A methionine on a strand of the target, a WYL domain-containing protein from bacteria, offered a flexible hydrophobic side chain at a site made of strands, helices and loops. The binder was a nanobody, numbered sequentially rather than by an antibody scheme. All structures and binding effects described here were computed, and only experiments could confirm them.

Target sequence: MSTYDTIRDAILKKQHIYATYQGHRREFCPHAIGMKNGKPQALFYQFGGTSSKGPLIVGADENWRCITISGLSDVTSCSGVWYSADNHSTAQRCVGEIDVQIEV

Starting nanobody: QVQLQESGGGLVQAGGSLRLSCAASGTSGSIHVMGWYRQAPGKEREFVATILDSGFAAYADSVKGRFTISRDNAKNTVYLQMNSLKPEDTAVYYCAVQLADNLSPPYWGQGTQVTVSS

Co-folded model of the target and the binder:
């Protein structure tokens, strides 16, 4: 099962994604997955782990992460409390052609 | 190790059609992403269309409604049906594939020339 399929399934089940990205272990709520300019990408809300951008404040709009799927490693999913913020047009800018996204 | 063989390019009049094919060989792994890119003289390579092994496809705005991507997973072959061709579609068209393992870089074909005359 590809990383793409794992994240896609987690979106449909409203599950967390735990992954390594750019040397940081991260805890995500995946919100959308699809393609941008032919590259598989996903929109995540980071609620835990570390980031080069400093501490996370849960609920903050700056916690959105637009990530090319090939940059993720050690990807796992599990159930947990859902975290989000206002993402108005962010999913369209990140994924462009949306495959699946969180239903509101 | 993965080899990509494009075919189907050529010279066509504006308003005409071509069908490109790209067969991938030399892999025992699953191919997740297959797609087409193009490069016109003096321009950067640009995205045309991609298709996932699920059948989910995406297109550049400039080709939507005119081009259709499809794939045959049993043959590891991707197709691009190009209709209503314009001179602006003139380019070298490259096939690209990405394996499902996320560890290999994308593989690229050598390209096939498409020329659309006025």
């Amino acid at each position: 099962m590809s990383t793409y399929d794992t994240i896609r399934d987690a979106i449909l089940k409203k599950q967390h994604i735990y992954a390594t990205y750019q040397g940081h272990r991260r805890e995500f709520c995946p919100h959308a997955i699809g393609m941008k300019n032919g590259k598989p990408q996903a929109l995540f809300y980071q609620f835990g782990g570390t980031s080069s951008k400093g501490p996370l404040i849960v609920g903050a709009d700056e916690n959105w992460r637009c990530i090319t799927i090939s940059g993720l490693s050690d990807v796992t999913s599990c159930s947990g409390v859902w975290y989000s913020a206002d993402n108005h047009s962010t999913a369209q800018r990140c994924v462009g052609e949306i495959d699946v996204q969180i239903e509101v | 190790q993965v080899q990509l063989q494009e075919s189907g390019g050529g010279l066509v009049q504006a308003g005409g059609s071509l069908r490109l094919s790209c067969a991938a060989s030399g892999t025992s792994g699953s191919i997740h992403v297959m797609g087409w890119y193009r490069q016109a003289p003096g321009k950067e390579r640009e995205f045309v269309a991609t298709i996932l092994d699920s059948g989910f496809a995406a297109y550049a705005d400039s080709v939507k409604g005119r081009f259709t991507i499809s794939r045959d997973n049993a043959k590891n072959t991707v197709y691009l049906q190009m209709n209503s061709l314009k001179p602006e579609d003139t380019a070298v068209y490259y096939c690209a594939v990405q394996l499902a393992d996320n560890l290999s870089p994308p593989y690229w074909g050598q390209g096939t020339q498409v020329t659309v005359s006025s």

Initially, the binder's CDR2 residues Thr50, Leu52, Phe56 and Ala58 surrounded that methionine, Met35. Binder His32 and Val33 in CDR1 lay against target Tyr4 and Pro40, respectively. Framework Lys64 formed a salt bridge with target Glu97, and Asn102 in CDR3 hydrogen-bonded to the backbone of target Ile69.

Round 1 changed threonine 50 to glycine and leucine 103 to isoleucine, and the modelled interface improved greatly. Thr50 had rested against target Met35 and Gly38, whereas Gly50 only grazed Met35. Neither residue at CDR3 position 103 held a steady contact, and binder Asn102 lost its hydrogen bond. The contacts did not explain the gain, although removing a side chain may have let CDR2 settle more comfortably. This design became the running best.

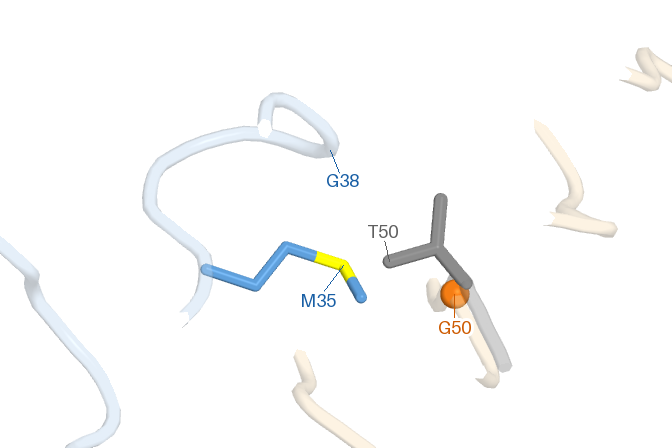
Threonine 50 to glycine beside target Met35 and Gly38, with the old side chain gray, the new one orange and target residues blue. Here and below, any dashes link polar atoms that lie close in one sampled model; some don't hold up in repeat predictions, and the text doesn't count them.

In round 2, phenylalanine 56 to histidine and asparagine 102 to leucine made the modelled interface deteriorate sharply, leaving no reliable pose. Phe56 had covered target Gly34, Met35, Glu97, Ile98 and Asp99, while Asn102 had only brushed the target. Smaller, more polar histidine may have covered those strands poorly, but the two effects were not separated.

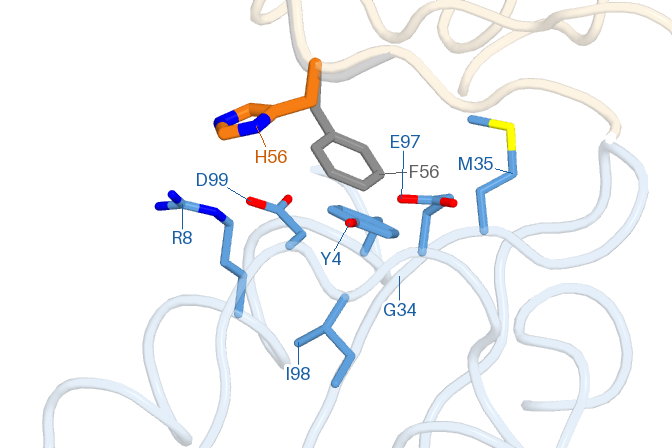
Phenylalanine 56 to histidine, laid onto the earlier pose, near target Gly34, Met35 and Glu97 to Asp99.

Round 3 paired leucine 52 to phenylalanine with alanine 58 to aspartate; the modelled interface deteriorated severely, and the binder could not be placed with confidence. Leu52 had bridged target Tyr4 and Met35, where a rigid ring might not fit. Ala58 had met target Met35 and Glu97, so aspartate would probably have put negative charge beside a hydrophobic group and another acid.

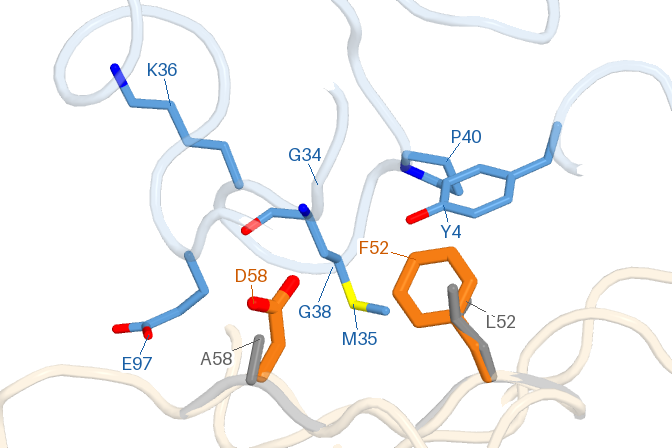
Leucine 52 to phenylalanine and alanine 58 to aspartate, superposed on the earlier pose, with target Tyr4, Met35 and Glu97.

Round 4 combined histidine 32 to valine, isoleucine 51 to tryptophan, phenylalanine 56 to histidine and glutamine 98 to valine. The modelled interface deteriorated greatly, and no dependable pose emerged. His32 had leaned on target Tyr4, while Ile51 and Gln98 had merely skimmed target Met35 and Pro40, respectively. His56, shared with round 2, was a plausible cause, though any of the others could have contributed.

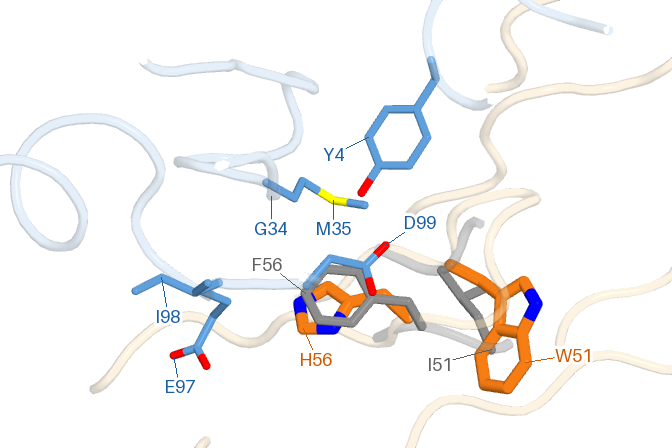
Phenylalanine 56 to histidine and isoleucine 51 to tryptophan, on the earlier pose, near target Tyr4, Met35 and Ile98.

With alanine 58 to arginine and asparagine 102 to tyrosine in round 5, the modelled interface deteriorated steeply and the placement became uncertain. Arginine could in principle pair with target Glu97, but binder Lys64 already did so, and alanine's space beside target Met35 may have been too small. Tyrosine added bulk where Asn102 had lightly touched target Thr3, Ile69, Ser70 and Leu72.

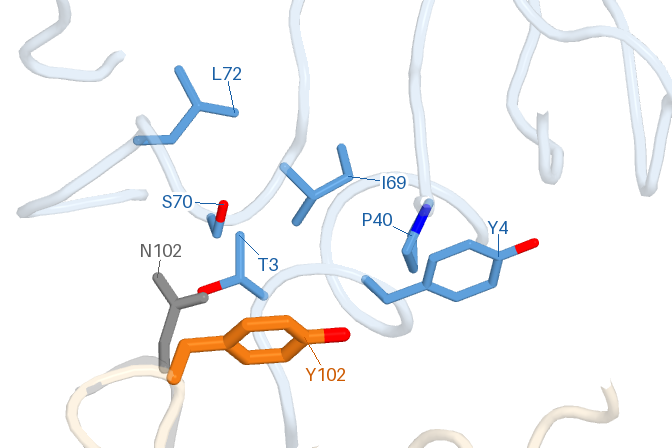
Asparagine 102 to tyrosine, overlaid on the earlier pose, with target Thr3, Ile69, Ser70 and Leu72.

Round 6 returned glycine 50 to threonine and changed glutamine 98 to tryptophan, and a large deterioration of the modelled interface followed, with no credible pose. Both old residues had made only marginal contact, with target Met35 and Pro40, respectively. Because the starting design had accommodated Thr50, the bulky tryptophan was the likelier reason for losing the pose.

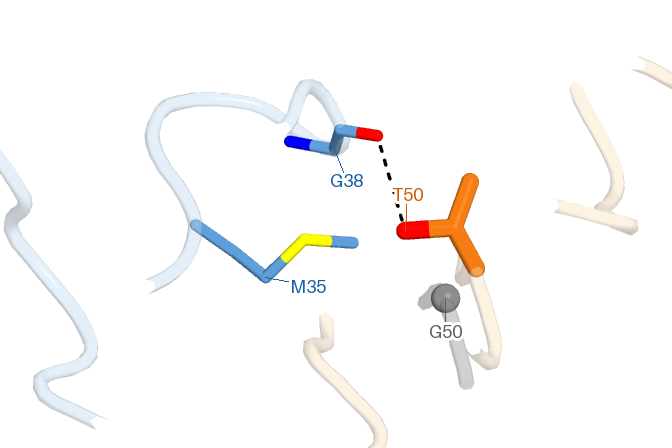
Glycine 50 to threonine beside target Met35 and Gly38.

In round 7, glycine 50 to lysine and phenylalanine 56 to tryptophan caused the modelled interface to deteriorate greatly. No reliable arrangement was found. Lysine would have brought a long, charged chain close to target Met35, and tryptophan, although aromatic, may have been too broad for the strand surface that Phe56 covered.

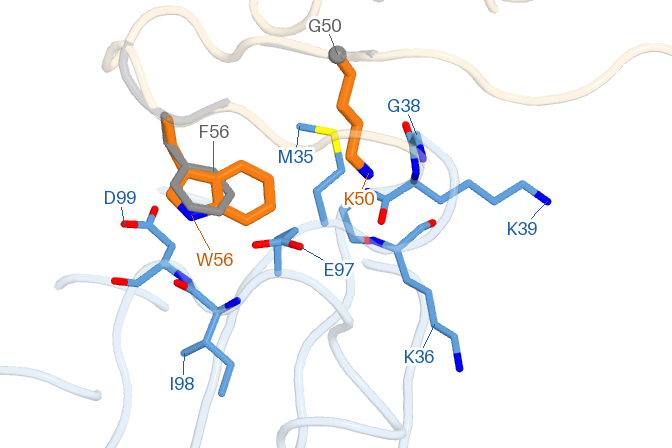
Phenylalanine 56 to tryptophan and glycine 50 to lysine, on the earlier pose, near target Met35, Gly38 and Glu97.

Round 8 introduced alanine 58 to serine and asparagine 102 to serine. The modelled interface deteriorated markedly, again without a trustworthy pose. Crowding was an unlikely explanation for such small residues. A hydroxyl may have suited target Met35 less well than alanine's methyl group, or Asn102 may have mattered more than its faint contacts suggested.

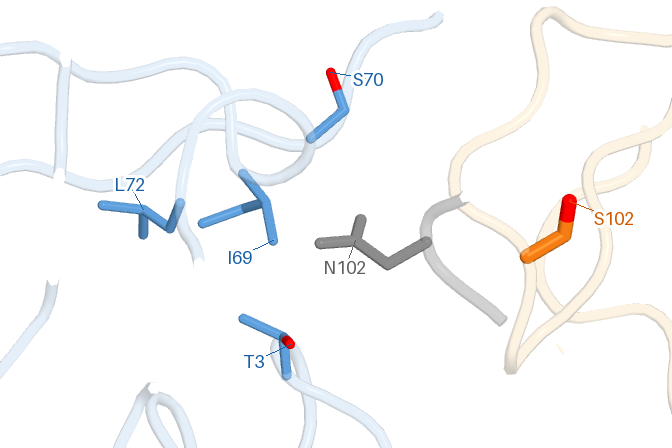
Asparagine 102 to serine, placed on the earlier pose, with target Thr3, Ile69, Ser70 and Leu72.

Leucine 52 to valine and asparagine 102 to histidine, in round 9, brought a severe deterioration of the modelled interface and left the pose unresolved. Valine may have been too short to span target Tyr4 and Met35. Together with round 3, this suggested a need for leucine's size and shape, although neither round changed position 52 alone.

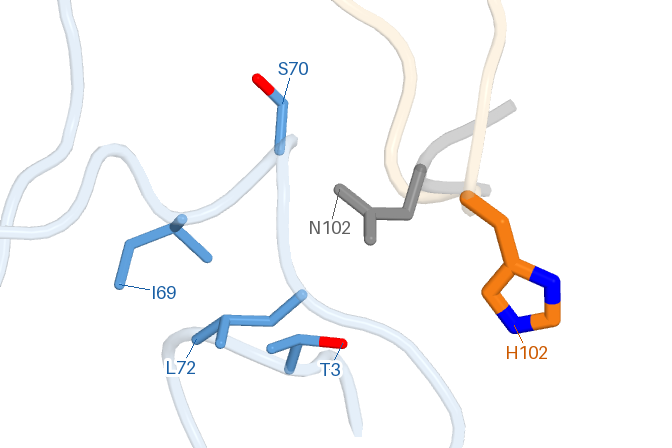
Asparagine 102 to histidine, laid onto the earlier pose, near target Thr3, Ile69, Ser70 and Leu72.

Round 10 changed glycine 50 to alanine and asparagine 102 to methionine, and the modelled interface deteriorated. Ala50 pressed against target Met35, and Met102 against target Ile69 and Ser70, both more firmly than their predecessors. However, binder Asp61 now lay near target Glu97, and repulsion between these acids may have offset the closer packing.

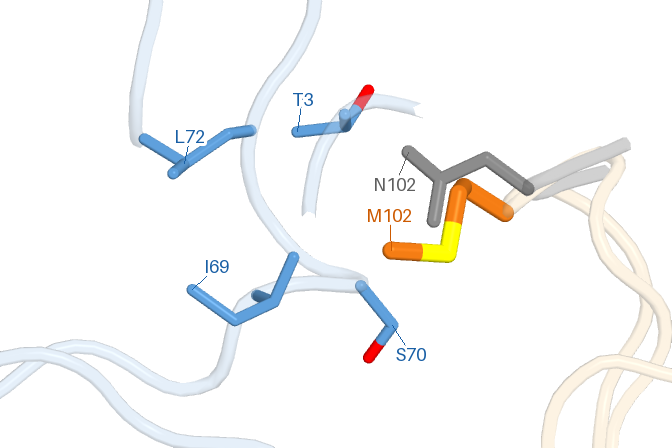
Asparagine 102 to methionine beside target Thr3, Ile69, Ser70 and Leu72.

When round 11 combined glycine 50 to isoleucine with alanine 58 to tryptophan, the modelled interface deteriorated drastically and no convincing pose remained. Both substitutions replaced very small residues next to target Met35 with large ones. The added bulk probably crowded the methionine, however compatible its hydrophobic character.

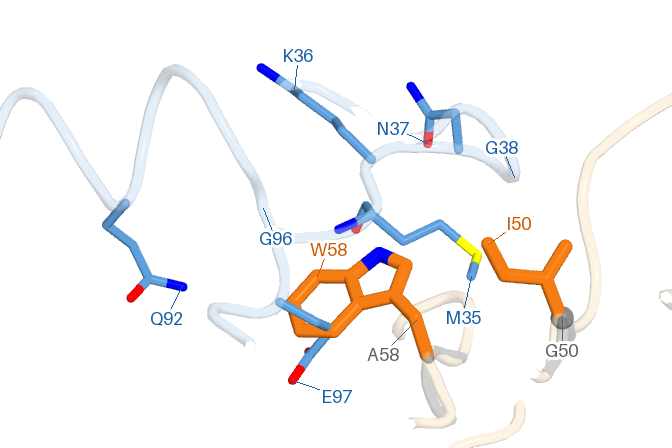
Alanine 58 to tryptophan and glycine 50 to isoleucine, on the earlier pose, with target Met35, Gly38 and Glu97.

Round 12 brought glycine 50 to tyrosine and glutamine 98 to isoleucine, under which the modelled interface deteriorated greatly and the binder's position was undetermined. Tyrosine likely needed more room than glycine had left beside target Met35. Isoleucine also removed a polar amide near target Pro40, so the cause remained ambiguous.

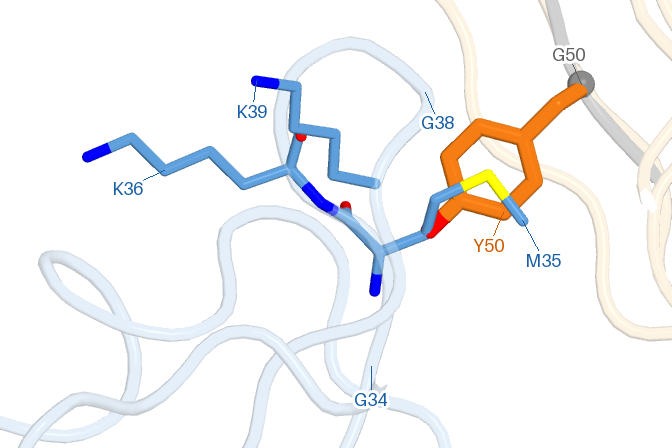
Glycine 50 to tyrosine, superposed on the earlier pose, near target Gly34, Met35 and Gly38.

Round 13 made the substitutions histidine 32 to phenylalanine, serine 54 to asparagine, leucine 99 to phenylalanine and proline 106 to aspartate. The modelled interface deteriorated. Phe32 kept the contact with target Tyr4 and added Pro40. Where the old residues had no steady partners, Asn54 brushed target Tyr4, Asp5, Arg8 and Asp99, and Asp106 formed a salt bridge with target Lys39; Phe99 stayed unengaged. These seemingly favorable contacts did not account for the result.

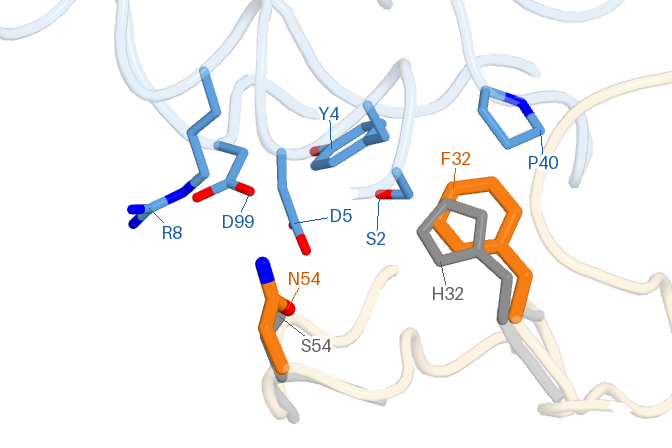
Histidine 32 to phenylalanine and serine 54 to asparagine, with target Tyr4, Asp5, Arg8, Pro40 and Asp99.

In round 14, histidine 32 to leucine and serine 54 to asparagine improved the modelled interface. Leu32 retained the contact with target Tyr4, and Asn54 hydrogen-bonded to target Asp99, which the shorter serine had not steadily reached. Binder Asn102 regained its bond to the backbone of target Ile69. These bonds may have outweighed a new approach of binder Asp53 to the like-charged target Asp5. Both substitutions were carried into the running best.

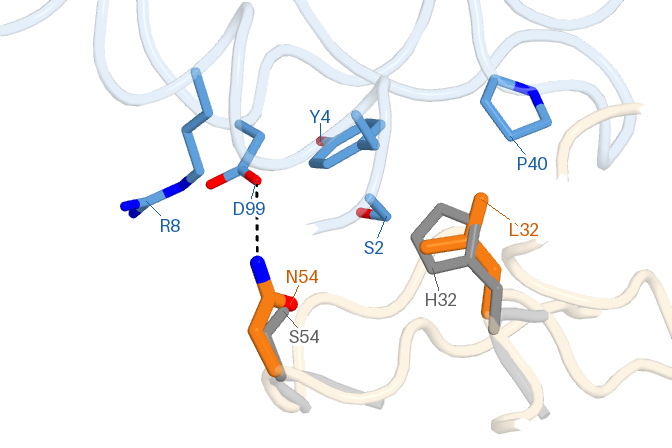
Histidine 32 to leucine and serine 54 to asparagine, with target Tyr4, Arg8 and Asp99.

Round 15 changed leucine 99 to phenylalanine and serine 104 to glycine, and the modelled interface deteriorated. Neither CDR3 position steadily touched the target before or after, yet binder Asn102 lost hydrogen bonds to the backbone of target Ile69 and Leu72. This suggested an indirect effect on loop shape, possibly from Phe99, which round 13 had also contained.

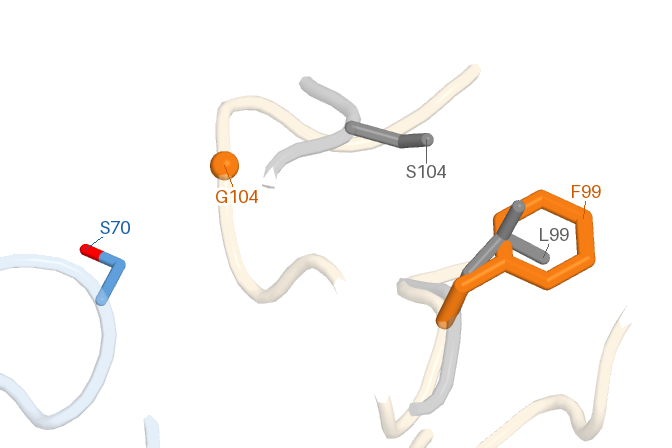
Serine 104 to glycine and leucine 99 to phenylalanine, with the old binder laid onto the new pose, and target Ser70.

Round 16 combined leucine 32 to glutamine, serine 104 to glycine, proline 105 to threonine and proline 106 to isoleucine, and the modelled interface improved. Gln32 still lay against target Tyr4, while its amide hydrogen-bonded to target Ser2 and Asp5, as leucine's side chain could not. Gly104 grazed target Ser70, and positions 105 and 106 remained without steady contacts.

Elsewhere, binder Val33 moved from target Pro40 to Met35, which framework Phe47 also reached, and binder Gln98 bonded to the backbone of target Gly38. Binder Asn102 gave up its contacts with target Ile69 and Ser70, while binder Ile103 now rested on these residues and Pro40. Replacing the prolines and adding glycine may have let CDR3 rearrange, but no substitution was isolated. All were retained in the running best.

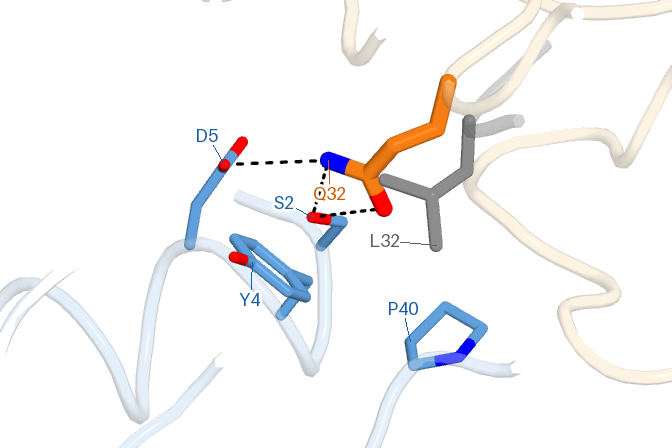
Leucine 32 to glutamine beside target Ser2, Tyr4, Asp5 and Pro40.

With glutamine 32 to phenylalanine and isoleucine 103 to leucine in round 17, the modelled interface deteriorated. Phe32 touched target Tyr4 and Pro40 but forfeited the hydrogen bonds to Ser2 and Asp5, and Leu103 kept only target Ser70. Binder Val33 slipped from target Met35 back to Pro40, binder Asn54 lost its bond to target Asp99, and binder Asp61 approached target Glu97. The lost polar contacts and reduced CDR3 packing probably both contributed.

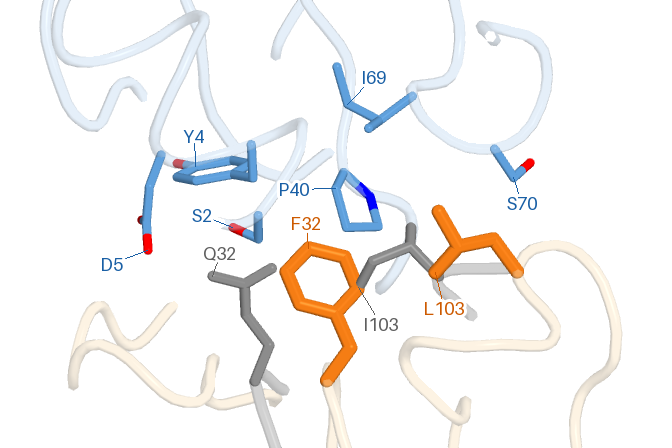
Glutamine 32 to phenylalanine and isoleucine 103 to leucine, with target Ser2, Tyr4, Asp5, Pro40, Ile69 and Ser70.

Round 18 changed phenylalanine 56 to tyrosine and tyrosine 59 to phenylalanine; the modelled interface deteriorated sharply, with no secure placement. Phe56 had lain across target Gly34, Glu97, Ile98 and Asp99, whereas Tyr59 had scarcely reached Glu97. The added hydroxyl at position 56 was therefore the stronger suspect, in keeping with the histidine and tryptophan variants, which also carried polar ring groups.

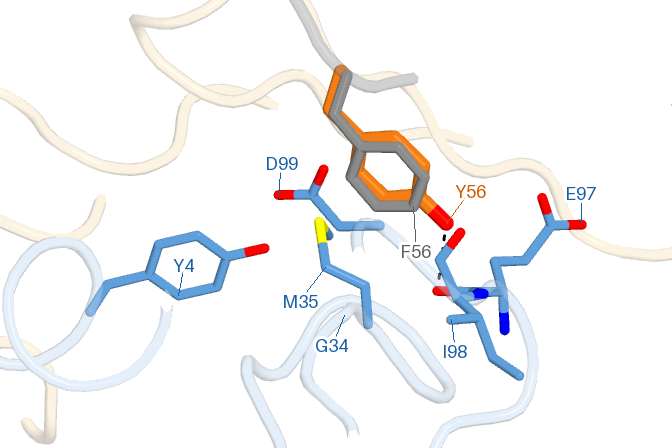
Phenylalanine 56 to tyrosine, on the earlier pose, near target Gly34, Met35 and Glu97 to Asp99.

In round 19, valine 33 to phenylalanine and asparagine 54 to serine made the modelled interface deteriorate greatly, and no reliable pose was obtained. Val33 had sat against target Met35, and Asn54 had bonded to target Asp99. Earlier designs had tolerated Ser54, so crowding by the new ring was the more probable cause.

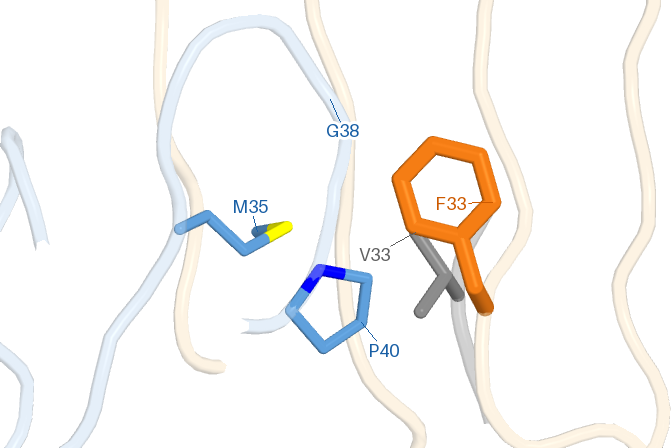
Valine 33 to phenylalanine beside target Met35, Gly38 and Pro40.

The best design overall came from round 16. It differed from the start at Gln32, Gly50, Asn54, Ile103, Gly104, Thr105 and Ile106, and its modelled interface was greatly improved and confidently predicted.

Final nanobody: QVQLQESGGGLVQAGGSLRLSCAASGTSGSIQVMGWYRQAPGKEREFVAGILDNGFAAYADSVKGRFTISRDNAKNTVYLQMNSLKPEDTAVYYCAVQLADNIGTIYWGQGTQVTVSS

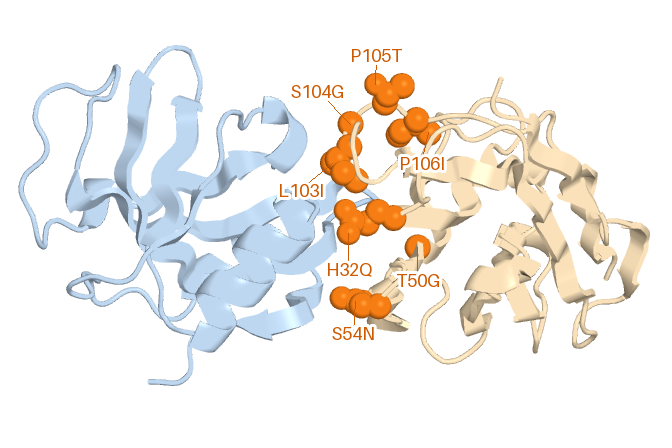
The final complex, with the target pale blue, the binder pale orange and side chains that differ from the start as orange spheres.

Taken together, the predictions favored a close hydrophobic fit around target Met35, built from binder Val33, Phe47, Leu52 and Ala58, with glycine at position 50. They favored phenylalanine at binder position 56 over the target's strands, and isoleucine at 103 against target Pro40, Ile69 and Ser70. Around this core they favored amides: binder Gln32 for target Ser2 and Asp5 while still touching Tyr4, binder Asn54 for target Asp99, and binder Gln98 for the backbone of target Gly38. Binder Lys64 supplied the countercharge to target Glu97.

The predictions disfavored added bulk at binder positions 33, 50 and 58, resizing Leu52, polar rings at 56, phenylalanine at 32 or 99, and acids near target Glu97. Every variant replacing binder Asn102 or Gln98 also fared worse in the models. Because substitutions always came in groups, these preferences remained inferences, best supported where the same pattern recurred.